Reshaping a minibinder for a clostridial aldolase

Our target is 7,8-dihydroneopterin aldolase from Clostridia, possibly a single domain of it: METIRIKGLEIFAYHGVNPEEKENGQKFILDIAMQADISRAAQTDDLNETVNYAAVRKTVNAVFTAQKYDLIERAAQVVCDAILENYPKVQSVTVELKKPEAPINAVFDYVSVEMTRSRA

Our starting binder has 72 residues: MTLQEQFRALAERRGPDLVRMAAILEEAARAGATSYSSLSPEEQEELRQFRRRYFGFFRNAATIYGLEFLLR

Computed backbone of the complex, before any changes:
């Protein structure tokens, strides 16, 4: 079982409970780790035997921006579910969804949620 | 460190746009600015662009520097 990662994926979206967030938007950063058996693809050099991370990126961007969610927990779940639904070789996915511009009167690099989903 | 100093350090880690935004806000705070007319036309336009592109950082910085008039 191997890991395929997309780290630091930047997506502009409108998630948040505050009306200003829904109106103005902000940049989010996603770290995605997918557990899949890609040993055969590594032996055969066959794209059909791996998880295509370029395709995953497109899927993630589409589902992450399709709606405005209140909670980053919900947005993270939507991304995890879409990856599992659309990429059968992925056995487990972990998403850390970072919100660097969270509207808090403090200085921080980001707030985030990290969520792991696996096939049942 | 003060929140203002912490924000400037964050801006330096993020890049030149946020450094420039912090510099404008620091000068405005030091000068006791209370309205957009206290800023040069160039600074007003720069802040307008930062508000569009980096709204969350802009909002947090305006609050940290005590320049809440920028948010109205």
């Amino acid at each position: 079982m191997e890991t395929i990662r997309i780290k630091g994926l930047e997506i502009f979206a409108y998630h948040g409970v505050n009306p200003e967030e829904k109106e103005n938007g902000q940049k989010f950063i996603l770290d995605i780790a997918m557990q899949a058996d890609i040993s055969r693809a590594a032996q055969t050099d066959d794209l059909n035997e791996t998880v295509n991370y370029a395709a995953v990126r497109k899927t993630v961007n589409a589902v992450f921006t399709a709606q405005k969610y209140d909670l980053i927990e919900r947005a993270a779940q939507v991304v995890c579910d879409a990856i599992l639904e659309n990429y059968p070789k992925v056995q487990s996915v972990t998403v850390e969804l970072k919100k660097p511009e969270a509207p808090i009167n403090a200085v921080f690099d980001y707030v985030s949620v990290e969520m792991t989903r696996s096939r049942a | 460190m003060t929140l203002q100093e912490q924000f400037r350090a964050l801006a330096e880690r993020r890049g030149p746009d946020l450094v420039r935004m912090a510099a404008i806000l620091e000068e405005a705070a030091r000068a006791g600015a209370t309205s957009y007319s206290s800023l040069s036309p160039e600074e007003q336009e720069e802040l307008r662009q930062f508000r569009r592109r980096y709204f969350g950082f802009f909002r947090n910085a305006a609050t940290i520097y005590g320049l809440e008039f920028l948010l109205r």

The site is mostly a target loop, Pro100 to Asp109, with Glu20 and Asn24 on a nearby helix. The binder's first helix meets the Val107 and Asp109 end, and its fourth covers the rest. Every structure here is a model, and every binding outcome is predicted from those models, not measured. We compare each mutant with the incumbent, the best design so far. All mutations are in the binder.

L3Y+R13N+R14Q is worth a look, because it sharply impairs predicted binding. Arg13 had a salt bridge to the target's Asp109, Arg14 bonded to that residue's backbone, and Leu3 grazed the loop. The mutant has no reliable placement. Removing both positive charges beside an aspartate may be responsible, but we can't separate that from the bulky tyrosine.

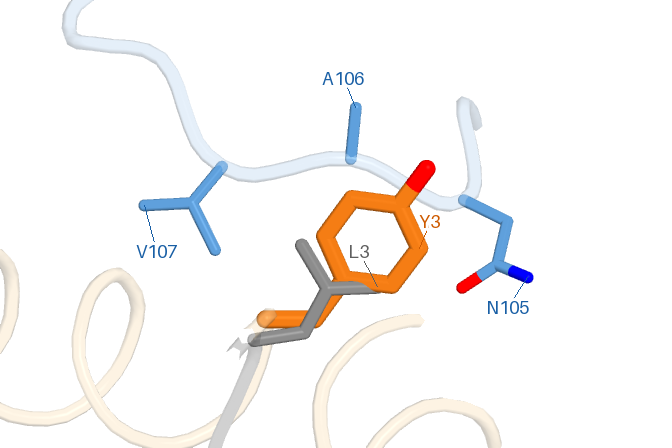
L3Y overlaid on the incumbent's pose near target Asn105, Ala106 and Val107, with the old side chain gray, the new orange and the target blue. These views use one predicted model apiece and draw its polar contacts as dashes; the discussion ignores those that don't recur across predictions.

Introduce T2S+F7A+A22I and you get a steep decline in predicted binding, with no trustworthy pose. Phe7 only brushed the target's Val107, and the other two made no lasting contact. The contacts explain little, though the binder's own packing might be disturbed.

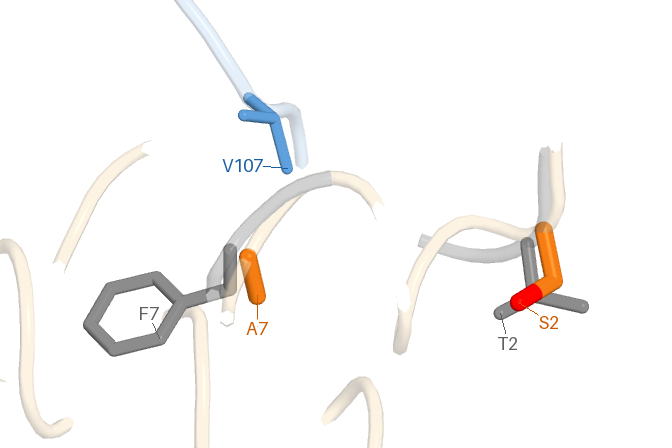
F7A and T2S, shown with target Val107.

What F7M+N60M+I64F does to modelled binding is reduce it severely, leaving the pose uncertain. Phe7 and Ile64 touched the loop lightly, while Asn60 hydrogen-bonded to the backbone of the target's Ala102. Methionine can't supply that bond, although any of the three could contribute.

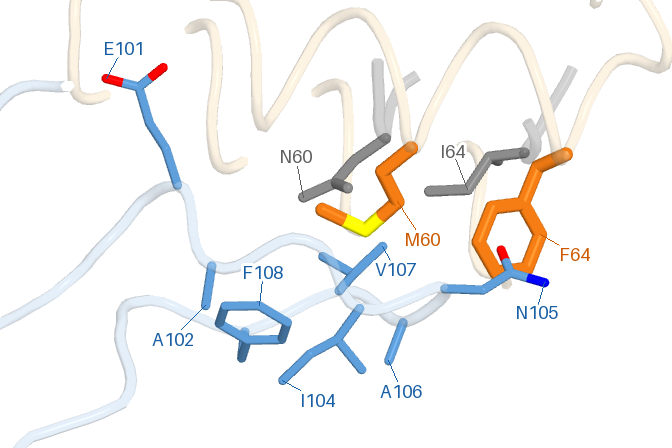
N60M and I64F overlaid on the incumbent's pose along target Glu101 to Phe108.

Consider R13I+Y54L+F57L, which badly impairs predicted binding. Arg13 loses the charge that paired with the target's Asp109. Phe57 had rested on the target's Pro100 and Glu101, and Tyr54 skimmed Glu101. With no dependable pose, we can't divide the blame.

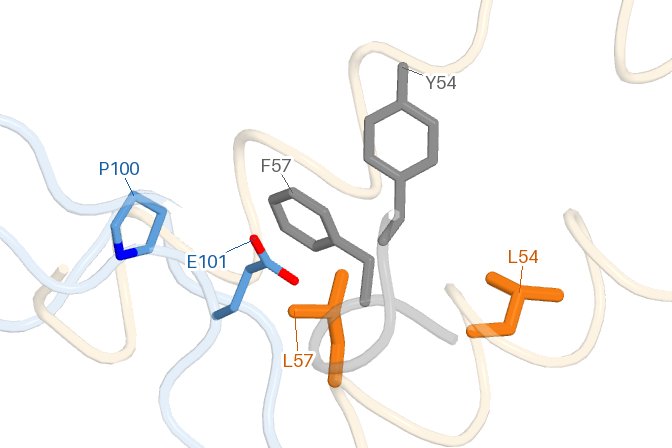
F57L and Y54L overlaid on the incumbent's pose beside target Pro100 and Glu101.

Introduce G56R and expected binding falls steeply, again without a credible pose. Gly56 made a backbone hydrogen bond to the target's Glu101. Arginine might seem suited to a glutamate, but where the main chain approaches so closely there may be no room for it.

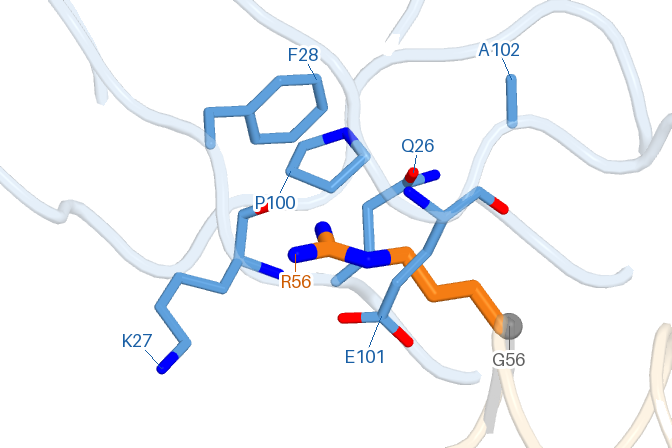
G56R overlaid on the incumbent's pose near target Gln26 to Phe28 and Pro100 to Ala102.

What N60Q does to predicted binding is cut it drastically, and the binder finds no settled position. Glutamine keeps the amide that Asn60 offered to the target's Ala102 backbone, but adds one methylene. The inference is that reach matters here as well as chemistry.

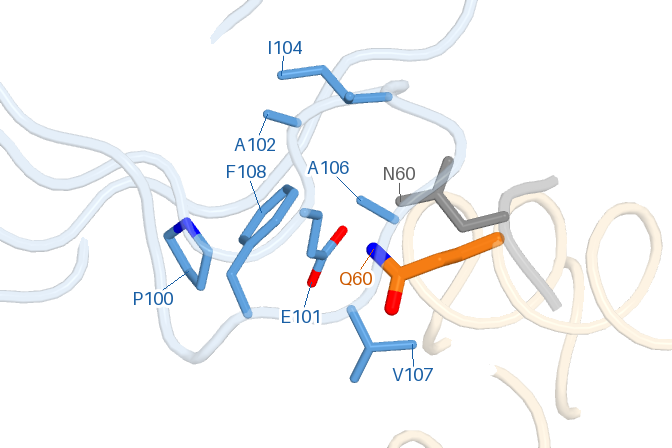
N60Q among target residues including Ala102, Ile104 and Ala106.

L3I+F57Y+T63V deserves a look, because it improves predicted binding. Ile3 grazes the loop as leucine did, and Val63, like threonine, lies against the target's Asn105. Tyr57 keeps the backbone bond and packing with the target's Glu101 but leaves Pro100, while Arg14 gains a salt bridge to Asp109. No single mutation can take the credit, and all three enter the new incumbent.

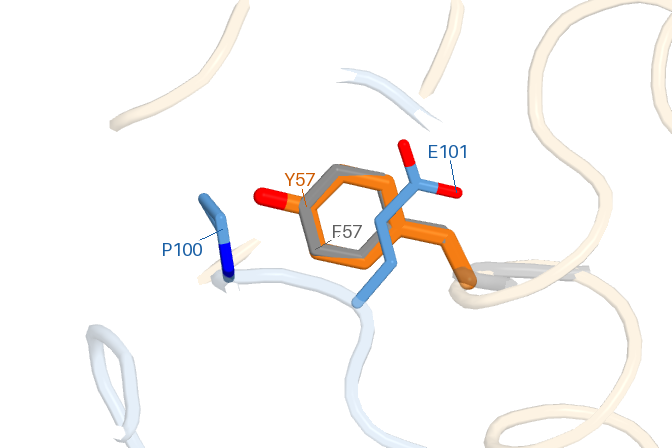
F57Y beside target Pro100 and Glu101.

Introduce R53F and you get a decline in predicted binding. Neither arginine nor phenylalanine holds a contact with the target, so the interface doesn't explain it. We keep Arg53.

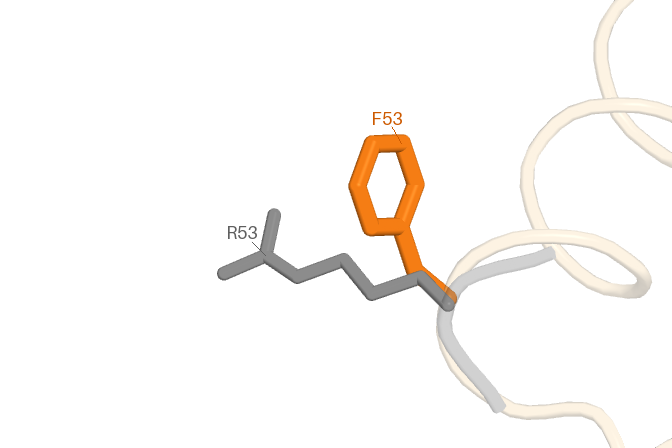
R53F, with no target residue close enough to draw.

What F55S does to modelled binding is reduce it. Phe55 leaned against the target's Glu20 and Asn24, whereas serine touches and hydrogen-bonds to Asn24 alone. The binder's Arg51 gains a salt bridge to Glu20, and its Arg59 slips off Pro103. The new polar contacts apparently don't repay the loss of a broad ring.

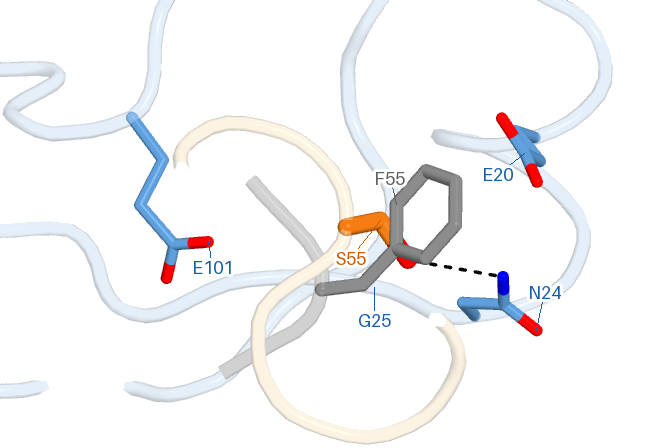
F55S near target Glu20, Asn24 and Glu101.

Look at I3V+Y54K+F55Q, which greatly impairs predicted binding and leaves no convincing pose. Ile3 and Tyr54 were marginal contacts, so losing Phe55 against the target's helix is a natural suspect. That agrees with the serine result, without isolating the cause.

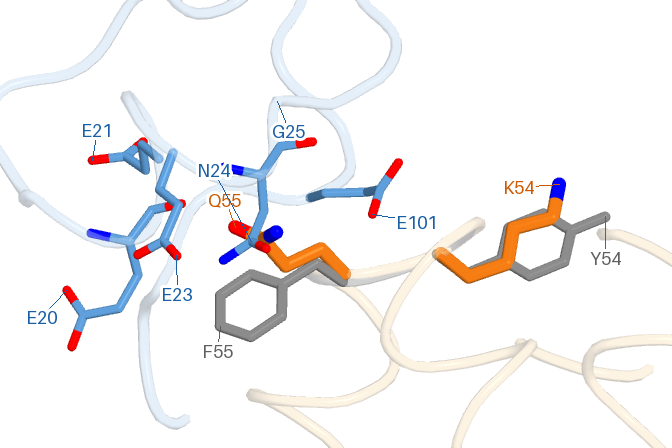
F55Q and Y54K overlaid on the incumbent's pose near target Glu20, Asn24 and Glu101.

Introduce F7I+G56F+N60R and predicted binding drops sharply, with the placement unresolved. Phe7 by now sat against the target's Val107, while Gly56 and Asn60 bonded to Glu101 and Ala102. Both of those small residues have already resisted enlargement, so crowding is plausible.

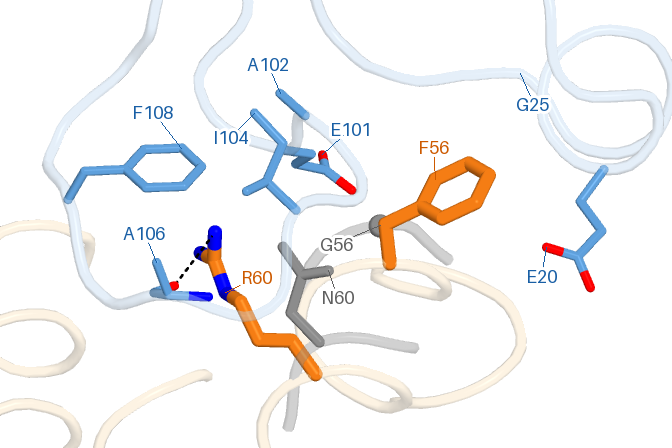
G56F and N60R near target Glu20, Glu101, Ala102 and Ile104.

What Y57H does to predicted binding is essentially nothing. Histidine keeps tyrosine's packing and backbone bond with the target's Glu101, and Phe55 adds its own backbone bond there. The kind of ring seems to matter little, and the incumbent stays.

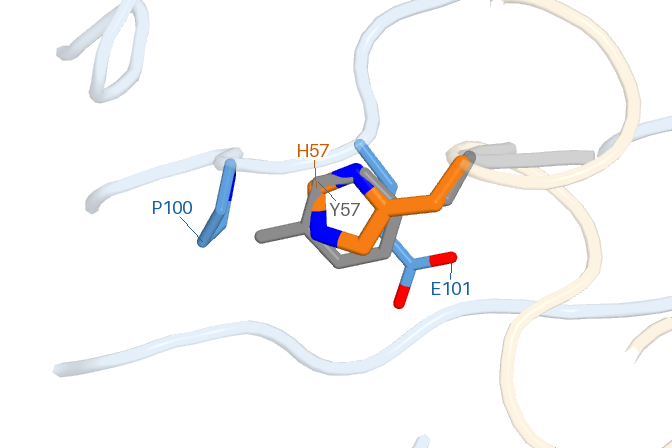
Y57H beside target Pro100 and Glu101.

Y57L is worth a look, because it improves predicted binding. Leucine still nestles against the target's Glu101, but the backbone bonds from binder positions 56 and 57 go, as do Arg14's salt bridge and Phe55's contact with Asn24. In exchange, Ile3 settles on Val107, Arg51 pairs with Glu20, and Phe55 reaches Pro103. A compact aliphatic side chain perhaps lets the whole binder seat better. This is our new incumbent, and it suggests that leucine was not itself the trouble in the earlier triple mutant, though the background differs.

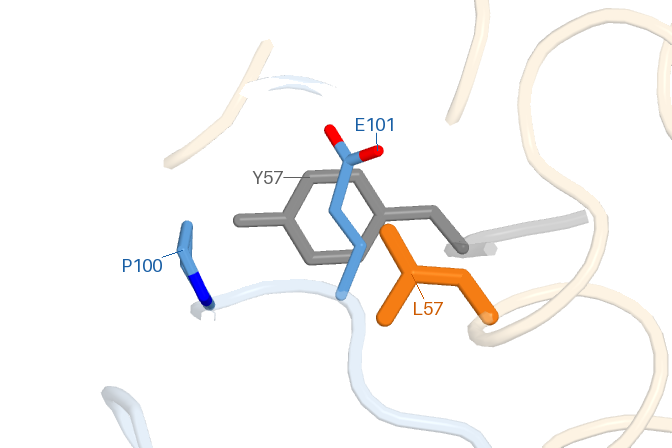
Y57L beside target Pro100 and Glu101.

Introduce R59Q and you get an improvement in predicted binding. Arg59 began with a salt bridge to the target's Glu20, but in the incumbent it merely skims Pro103 and Asn105. Gln59 hydrogen-bonds to Asn105 and the Pro103 backbone. A shorter, neutral amide seems a better match for these polar groups, and we carry it forward.

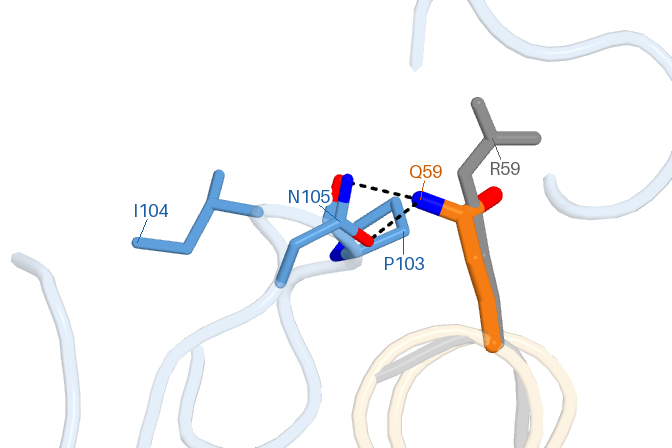
R59Q beside target Pro103, Ile104 and Asn105.

What R14H does to expected binding is reduce it severely, leaving no reliable pose. Arg14 hydrogen-bonded to the backbone of the target's Asp109. Histidine is shorter and usually neutral, so it probably lacks the reach or charge to hold this end.

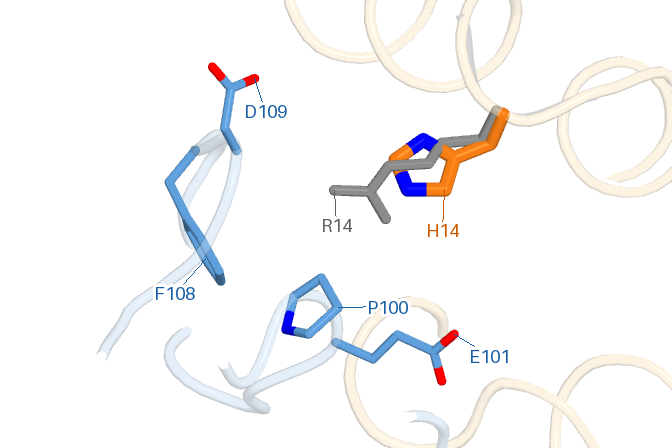
R14H overlaid on the incumbent's pose near target Phe108 and Asp109.

Consider I3V+R51Y+V63T, which impairs predicted binding. Val3 largely withdraws from the target's Val107, and Tyr51 trades the Glu20 salt bridge for a hydrogen bond and packing. Thr63 adds a hydrogen bond to Asn105, while the binder's Arg53 and Phe55 pick up Phe12 and Glu21. These additions may not cover the lost charge pair and looser hydrophobic fit, but the effects are entangled.

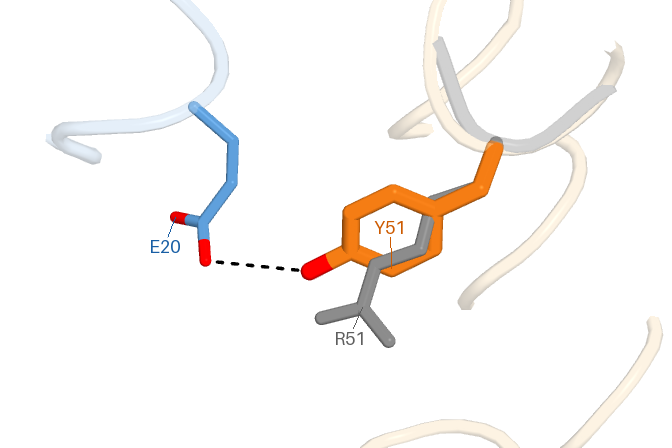
R51Y beside target Glu20.

Introduce R13Q+R51F+N60Y and you get a large decline in predicted binding, with no dependable pose. The arginines had paired with the target's Asp109 and Glu20. Asn60 was by now bonding to the backbone of Ala102, Ile104 and Asn105, where tyrosine is unlikely to fit. Any of these losses could matter.

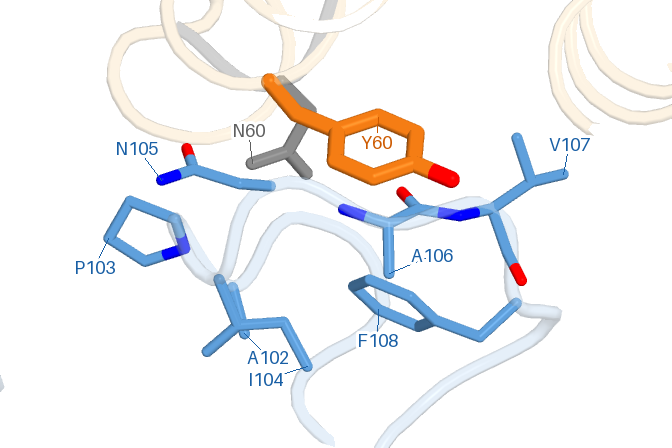
N60Y overlaid on the incumbent's pose along target Ala102 to Phe108.

The best design overall carries L3I+F57L+R59Q+T63V, with a confidently modelled interface and far better predicted binding than the start: MTIQEQFRALAERRGPDLVRMAAILEEAARAGATSYSSLSPEEQEELRQFRRRYFGLFQNAAVIYGLEFLLR

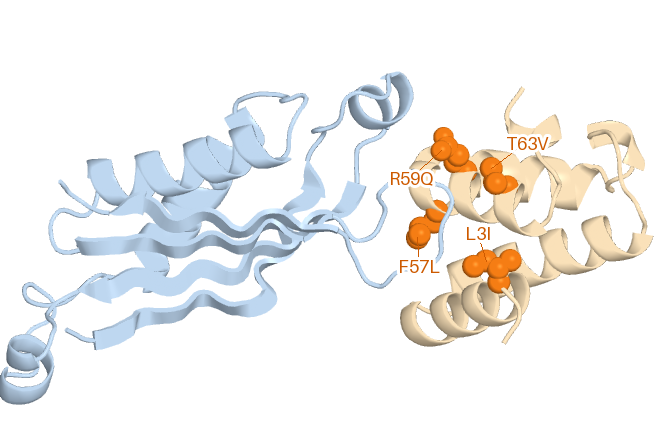
The final complex, with the target pale blue, the binder pale orange and the side chains that differ from the start as orange spheres.

So what does this target want? The predictions favor short amides along its loop: binder Asn60 against the backbone from Ala102 to Asn105, and Gln59 beside Pro103 and Asn105. They favor arginines facing its acidic residues, with Arg14 and Arg13 at Asp109 and Arg51 at Glu20, although only Arg14 was changed alone. Around the target's Val107 they favor a largely hydrophobic patch of Ile3, Phe7 and Leu10, flanked by Gln6, with Val63 and Ile64 covering Asn105 and Ala106. That support comes from contacts and combined mutations.

The predictions also favor a broad nonpolar side chain at binder position 55, leucine over tyrosine or histidine at 57, and glycine at 56. They argue against enlarging positions 56 or 60, making 55 polar, or stripping out those arginines, and they warn that an extra hydrogen bond need not make a better design.